The binder covered a surface made mostly of loops on a bacterial peptidase C39 domain-containing protein. One loop near the start of the target's chain presented a phenylalanine between a threonine and a serine, and beside it lay a patch of aromatic and acidic side chains.

Target sequence: MELIMQPTFSTCGQACIAMIAGKNVEEVIRDMKTDGATSIGQLIGILDFYGIGHAERNKRISKKNPVPYKYSILTVHTDAGYTHWTLLCDNKYYAPEFGLIEGEYTHGKITSFLEIYAE

Starting binder, a helical minibinder of 70 residues: MVLPQILQQLVRDAPMKTRLRAFGLMRELEQRAGVRRVREVLERFQARSARGDFDADAAVRELERILRAL

In silico complex, binder last:
Amino acid sequence: MELIMQPTFSTCGQACIAMIAGKNVEEVIRDMKTDGATSIGQLIGILDFYGIGHAERNKRISKKNPVPYKYSILTVHTDAGYTHWTLLCDNKYYAPEFGLIEGEYTHGKITSFLEIYAE
Amino acid sequence: MVLPQILQQLVRDAPMKTRLRAFGLMRELEQRAGVRRVREVLERFQARSARGDFDADAAVRELERILRAL
């Protein structure tokens, strides 16, 4: 997977989709018809549009789900109080805002995930 | 040009809390006033940095003032 940094401050979702779909972020922005912040429903919608498999819905990390899945879009709540999308793939964080992180994610709290199915 | 990376370089020596605050404020400015306005603000900050006049805490306060005036 090739890291794609978000080109603007609101485009973390589109950058995650670009990494998953093997597309550039401008193409994803065009196909999603927004360069603004994205909801989980918009991310699911564009994954469906590209024919990319994923779990039916976002799951909260809890005692029942204590570990993120290997290939997931992650919801992060930063210590500054905003939410951010990042990608987990092969035990690495491909963070559109922060870059590649090989180890503990320290820029906020990961609260939920949407599993992405390879292929 | 990757706009968040410009800000990251400007605030690289600031405490994590300040850096995250600056990022959140820029995200809000982008949502309310558009990317062109964000680019203009970043250019002003870069000019201050080139002169040795950039202060991350002052930049955060300026962003807060800009957002209040919208």

All structures and outcomes here were computed, so the verdicts reflect predicted interface quality, not measured affinity. Each step made one or more replacements in the template, the best binder design up to that point.

## Step 1: Arg27→Lys

Arg27, on the binder's second helix, lay against target Phe9 and Tyr82 and hydrogen-bonded to the backbone of target Thr83. With lysine there, the design outperformed the start in silico and became the template. Lys27 kept the Phe9 and Thr83 contacts but not Tyr82, which did not by itself explain the gain.

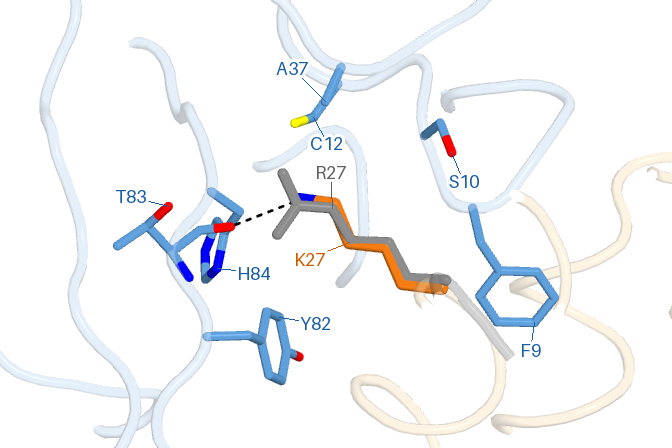
Arg27→Lys near target Phe9, Tyr82 and Thr83, with the old side chain gray, the new one orange and target residues blue. Only one of the repeated predictions is pictured each time, with dashes for its possible hydrogen bonds; the text counts only contacts that most of the models share.

## Step 2: Leu3→Ile

In the first helix, binder Leu3 touched target Phe9 and shared a backbone hydrogen bond with target Pro7. Isoleucine roughly matched the template in silico and was not kept. Both contacts survived, as suits a similar hydrophobic residue, while a few others were traded elsewhere.

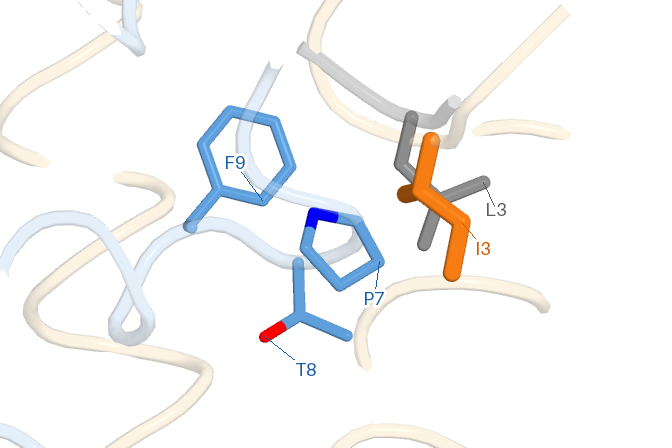
Leu3→Ile beside target Pro7, Thr8 and Phe9.

## Step 3: Lys27→Arg/Gln31→Glu/Ser49→Arg

Binder Lys27 contacted target Phe9 and Thr83, Gln31 grazed target Ser10 and Ala37, and Ser49 had no lasting contact. The combination underperformed heavily in silico and was dropped. Contacts hardly changed and offered no explanation. Undoing step 1 probably contributed, but the three effects could not be separated.

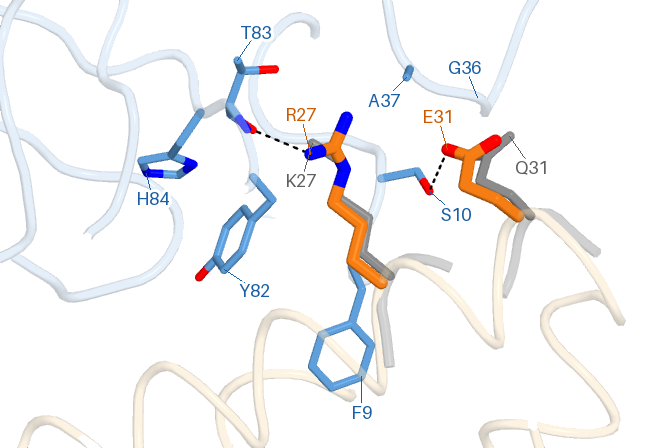
Lys27→Arg/Gln31→Glu with target Phe9, Ser10, Ala37 and Thr83.

## Step 4: Met26→Phe

Met26, in the binder's second helix, rested on target Phe9. Phenylalanine outperformed it in silico and was carried forward. The new ring also met Phe9, and binder Leu42 now reached it too. A rigid aromatic side chain plausibly enclosed the target's ring better than flexible methionine.

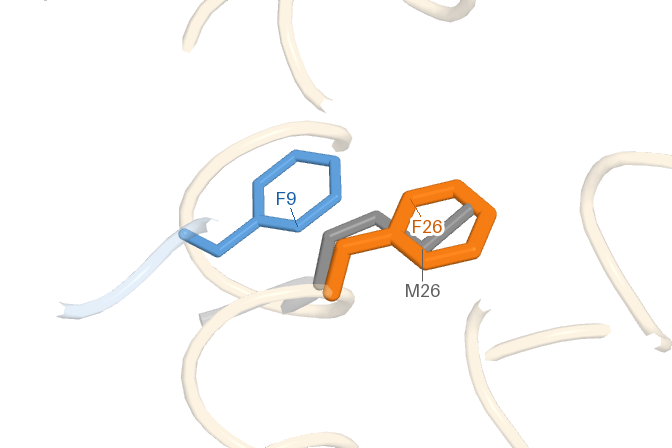
Met26→Phe next to target Phe9.

## Step 5: Phe26→His

Histidine replaced the binder's Phe26, which lay against target Phe9. This variant underperformed by a wide margin in silico and was discarded. It could not be placed reliably on the target. A smaller, polar ring was probably a poor lining for the hydrophobic pocket around Phe9.

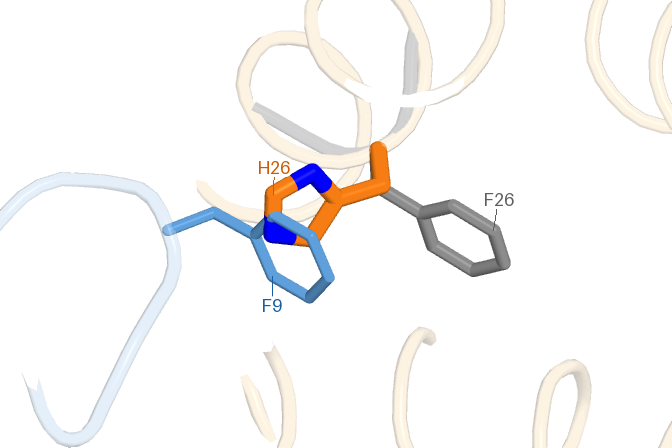
Phe26→His, overlaid on the template's pose, with target Phe9.

## Step 6: Leu20→Ile/Phe23→His/Val38→Leu

Binder Leu20 touched target Asp79 and Phe98, Phe23 touched target Phe9, Tyr82 and Glu97, and Val38 reached Phe9 from the third helix. In silico the trio greatly underperformed the template, which stayed. No dependable binding arrangement emerged. Altered shape or polarity around Phe9 may have been responsible, but no single replacement could be blamed.

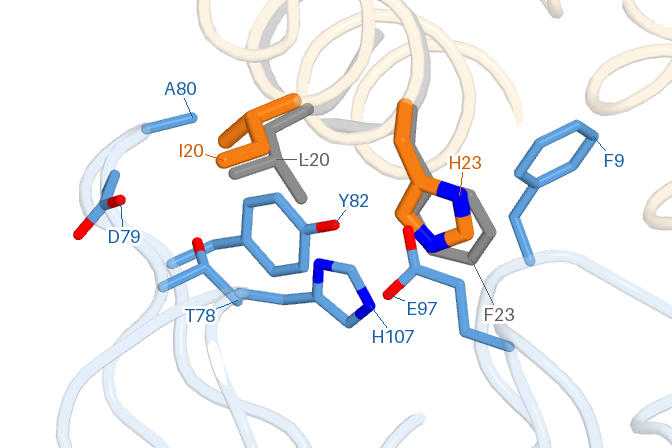
Leu20→Ile/Phe23→His, overlaid on the template's pose, near target Phe9, Asp79, Tyr82 and Glu97.

## Step 7: Glu30→Asn

Glu30, on the binder's second helix, sat against target Thr8 and Phe9, hydrogen-bonding to Thr8, Ser10 and the backbone of Phe9 and Ser10. Asparagine underperformed severely in silico and was not kept. The binder's position became uncertain. A shorter, neutral amide probably could not replace a carboxylate accepting hydrogen bonds from the loop's hydroxyls and backbone.

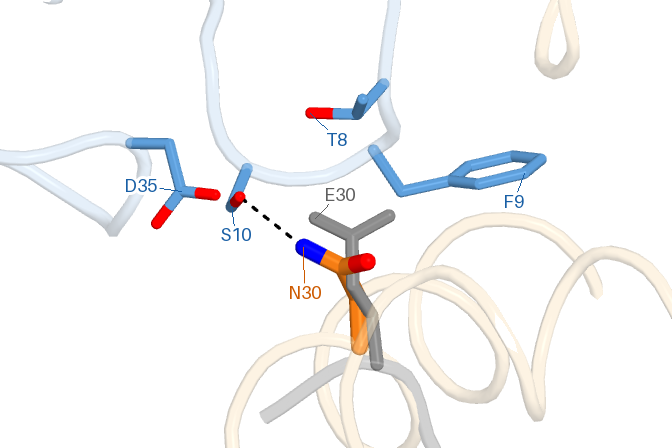
Glu30→Asn at target Thr8, Phe9 and Ser10.

## Step 8: Pro4→Ile/Gly24→Phe/Phe26→Ile

Binder Pro4 lay along target Pro7, Thr8 and Phe9, Gly24 brushed target Tyr82, and Phe26 met Phe9. Together the replacements underperformed sharply in silico and were dropped. The complex could not be modelled with confidence. Losing the proline's rigidity, adding bulk at position 24 or removing the ring at 26 could each have contributed.

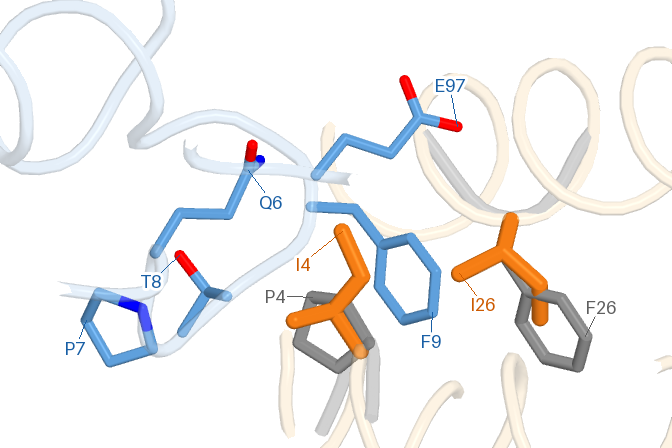
Pro4→Ile/Phe26→Ile, overlaid on the template's pose, with target Pro7, Thr8 and Phe9.

## Step 9: Val2→Thr/Gln8→Asn

Val2, in the binder's opening loop, only skimmed target Met5, Gln6 and Pro7, as binder Gln8 did target Glu97 and Phe98. The pair outperformed the template in silico, and both were adopted. Thr2 settled against Gln6 and Pro7 and hydrogen-bonded to the Gln6 backbone, while Asn8 bonded to the Glu97 backbone. Binder Leu20 gained target His107 and Phe23 gained target Phe98, although binder Leu3 lost its bond to Pro7. The new hydrogen bonds likely helped, in unknown shares.

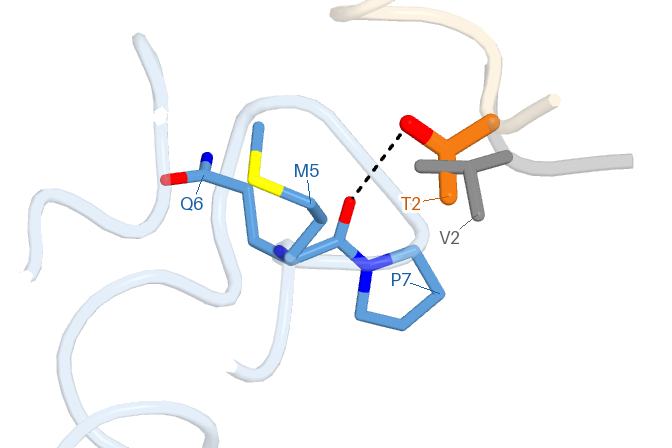
Val2→Thr alongside target Met5, Gln6 and Pro7.

## Step 10: Phe23→Ala

Binder Phe23, in the second helix, now contacted target Phe9, Glu97 and Phe98. Trimming it to alanine left the design about level in silico, so the template was unchanged. Ala23 touched target Tyr82 instead, binder Thr2 reached target Met5, and binder Leu3 regained its bond to target Pro7. Either the ring contributed little or these gains offset its loss.

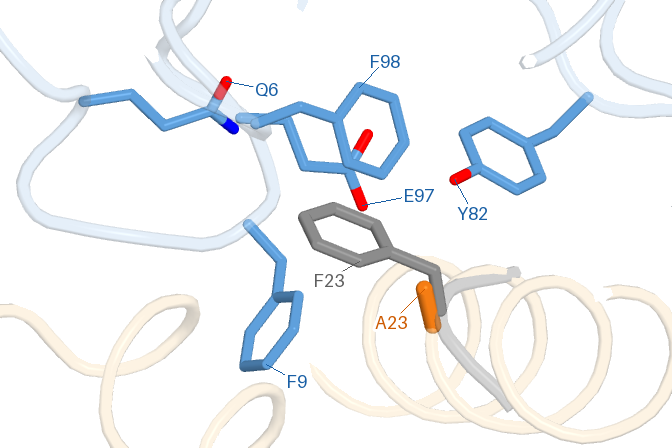
Phe23→Ala among target Phe9, Tyr82, Glu97 and Phe98.

## Step 11: Glu30→Asn

This replacement recurred on the newer template, where binder Glu30 still hydrogen-bonded to the target loop from Thr8 to Ser10. Again it underperformed greatly in silico and was discarded. This time the complex could be modelled, and Asn30 touched only Phe9, with none of those bonds. Binder Lys27 exchanged its bond to target Thr83 for one to the Phe9 backbone and a salt bridge with target Glu97, apparently too little to compensate.

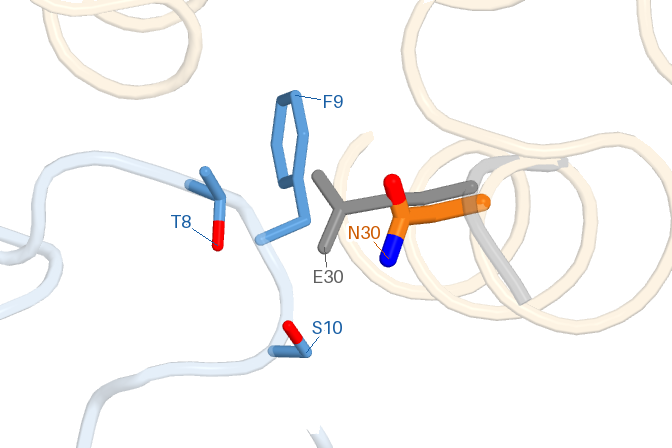
Glu30→Asn facing target Thr8, Phe9 and Ser10.

## Step 12: Gln5→Met/Phe23→Trp

Binder Gln5 leaned on target Met5, and Phe23 on target Phe9, Glu97 and Phe98. The variant underperformed in silico and was set aside. The binder's new methionine kept the same partner, and its Pro4 gained target Pro7. Trp23 added target Gln6 and Tyr82 but lost Phe98. The larger ring may have crowded the interface, although its effect was not isolated.

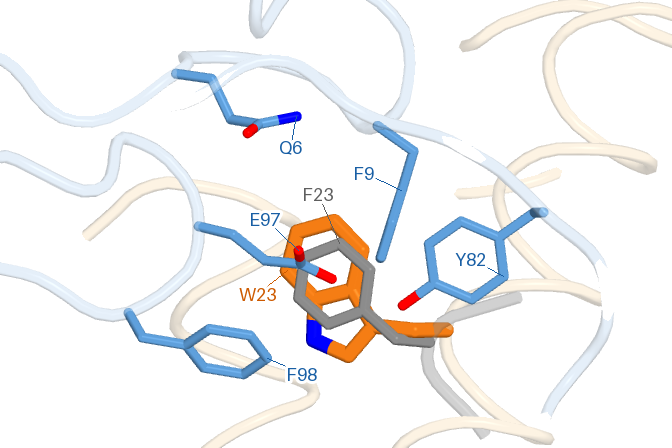
Phe23→Trp with target Gln6, Phe9, Tyr82, Glu97 and Phe98.

## Step 13: Leu7→Val

Leu7 met target Phe9 from the binder's first helix. Valine underperformed it markedly in silico, and leucine stayed. Val7 still touched Phe9 and binder Pro4 gained target Pro7, but binder Leu42 lost Phe9. Being shorter and less suited to a helix, valine may have loosened the pocket.

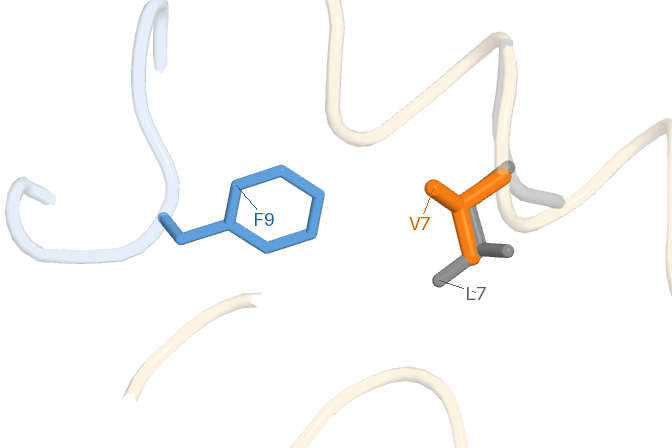
Leu7→Val beside target Phe9.

## Step 14: Glu30→Lys

Lysine reversed the charge of binder Glu30, the hydrogen-bond partner of target Thr8, Phe9 and Ser10. The result underperformed drastically in silico and was rejected. No trustworthy placement was found. Lysine's ammonium group cannot accept hydrogen bonds, which, like both asparagine results, suggested that this loop preferred a carboxylate with enough reach.

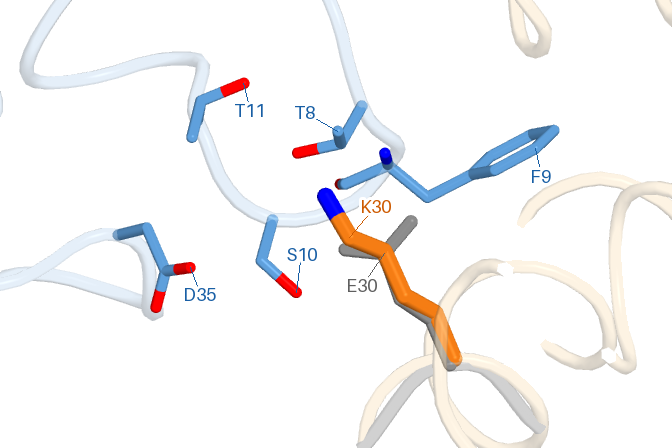
Glu30→Lys, overlaid on the template's pose, at target Thr8, Phe9 and Ser10.

## Step 15: Gln5→Glu/Glu28→Lys

Binder Gln5 touched target Met5, whereas binder Glu28 had no consistent target partner. In silico the pair was roughly on a par with the template and was not adopted. Glu5 kept the Met5 contact and Lys28 found no steady partner. Charge seemed to matter little here, unless the two effects cancelled.

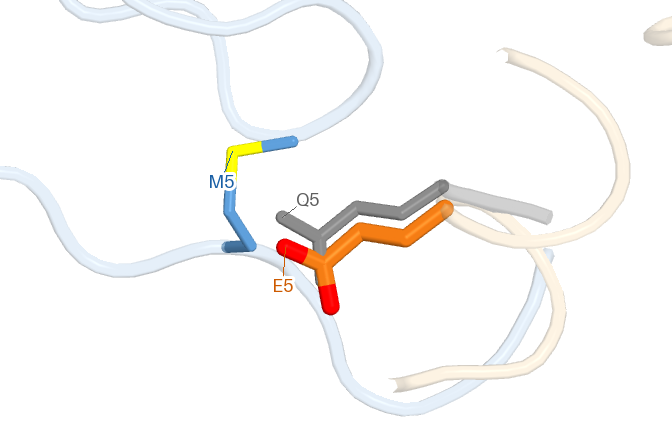
Gln5→Glu next to target Met5.

## Step 16: Val11→Thr/Leu20→His/Phe23→Ala

Binder Val11 made no lasting target contact, Leu20 lay against target Phe98 and His107, and Phe23 against target Phe9, Glu97 and Phe98. This design outperformed the template in silico and took its place. His20 kept leucine's partners, added target Asp79, and hydrogen-bonded to both Asp79 and His107. Ala23 touched target Tyr82, the gains at binder Thr2 and Leu3 from step 10 reappeared, and Thr11 stayed off the interface.

Since Phe23→Ala alone had been neutral, His20 was the likeliest contributor, with a ring able both to pack and to bond to polar neighbours. It was never tested alone, however.

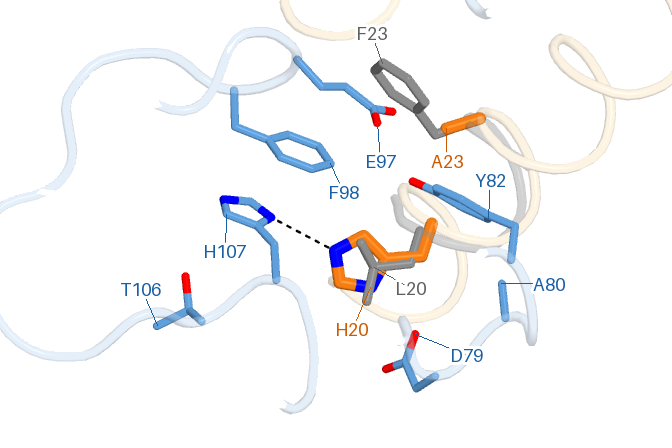
Leu20→His/Phe23→Ala near target Asp79, Tyr82, Phe98 and His107.

## Step 17: Leu42→Arg

Leu42 touched target Phe9 from the binder's third helix. With arginine, the design underperformed steeply in silico and was dropped. It had no well-defined position on the target, probably because a long, charged side chain disrupted the hydrophobic pocket.

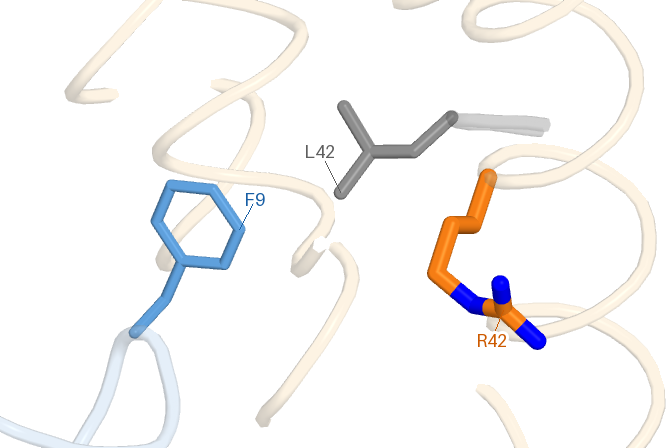
Leu42→Arg, overlaid on the template's pose, with target Phe9.

## The resulting design

The best design was that of step 16, which carried Val2→Thr/Gln8→Asn/Val11→Thr/Leu20→His/Phe23→Ala/Met26→Phe/Arg27→Lys. It far outperformed the start in silico, and its interface was predicted with confidence.

Final sequence: MTLPQILNQLTRDAPMKTRHRAAGLFKELEQRAGVRRVREVLERFQARSARGDFDADAAVRELERILRAL

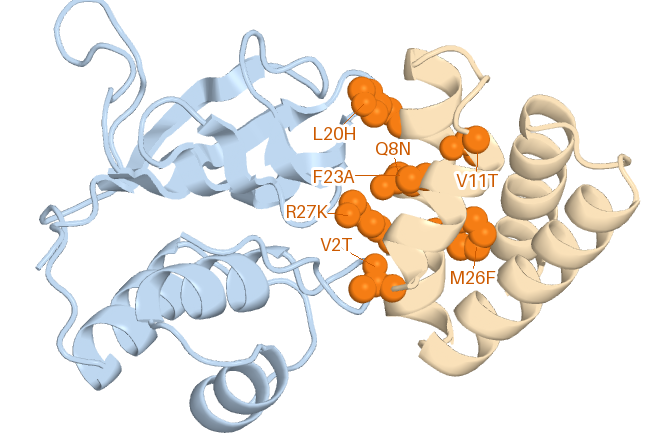
The whole final complex, with the target pale blue, the binder pale orange and side chains that differ from the start as orange spheres.

## What the target wanted from a binder

The predictions favored a hydrophobic pocket around target Phe9, built from binder Leu3, Pro4, Leu7, Phe26, Val38 and Leu42 across three helices. Beside it they favored Glu30, hydrogen-bonded to the target loop from Thr8 to Ser10, and lysine over arginine at 27. In the final model that lysine bonded to the Phe9 backbone and formed a salt bridge with target Glu97.

Further out, they favored hydrogen-bonding side chains, though only tested in combinations: Thr2 for the backbone of target Gln6, Asn8 for that of target Glu97, and His20 for target Asp79 and His107. Alanine sufficed at binder position 23, and isoleucine was tolerated at 3.

The predictions disfavored polarity or charge in the binder's pocket (histidine at 26, arginine at 42), shortening Leu7 to valine, and exchanging Glu30 for a shorter neutral or a positive side chain.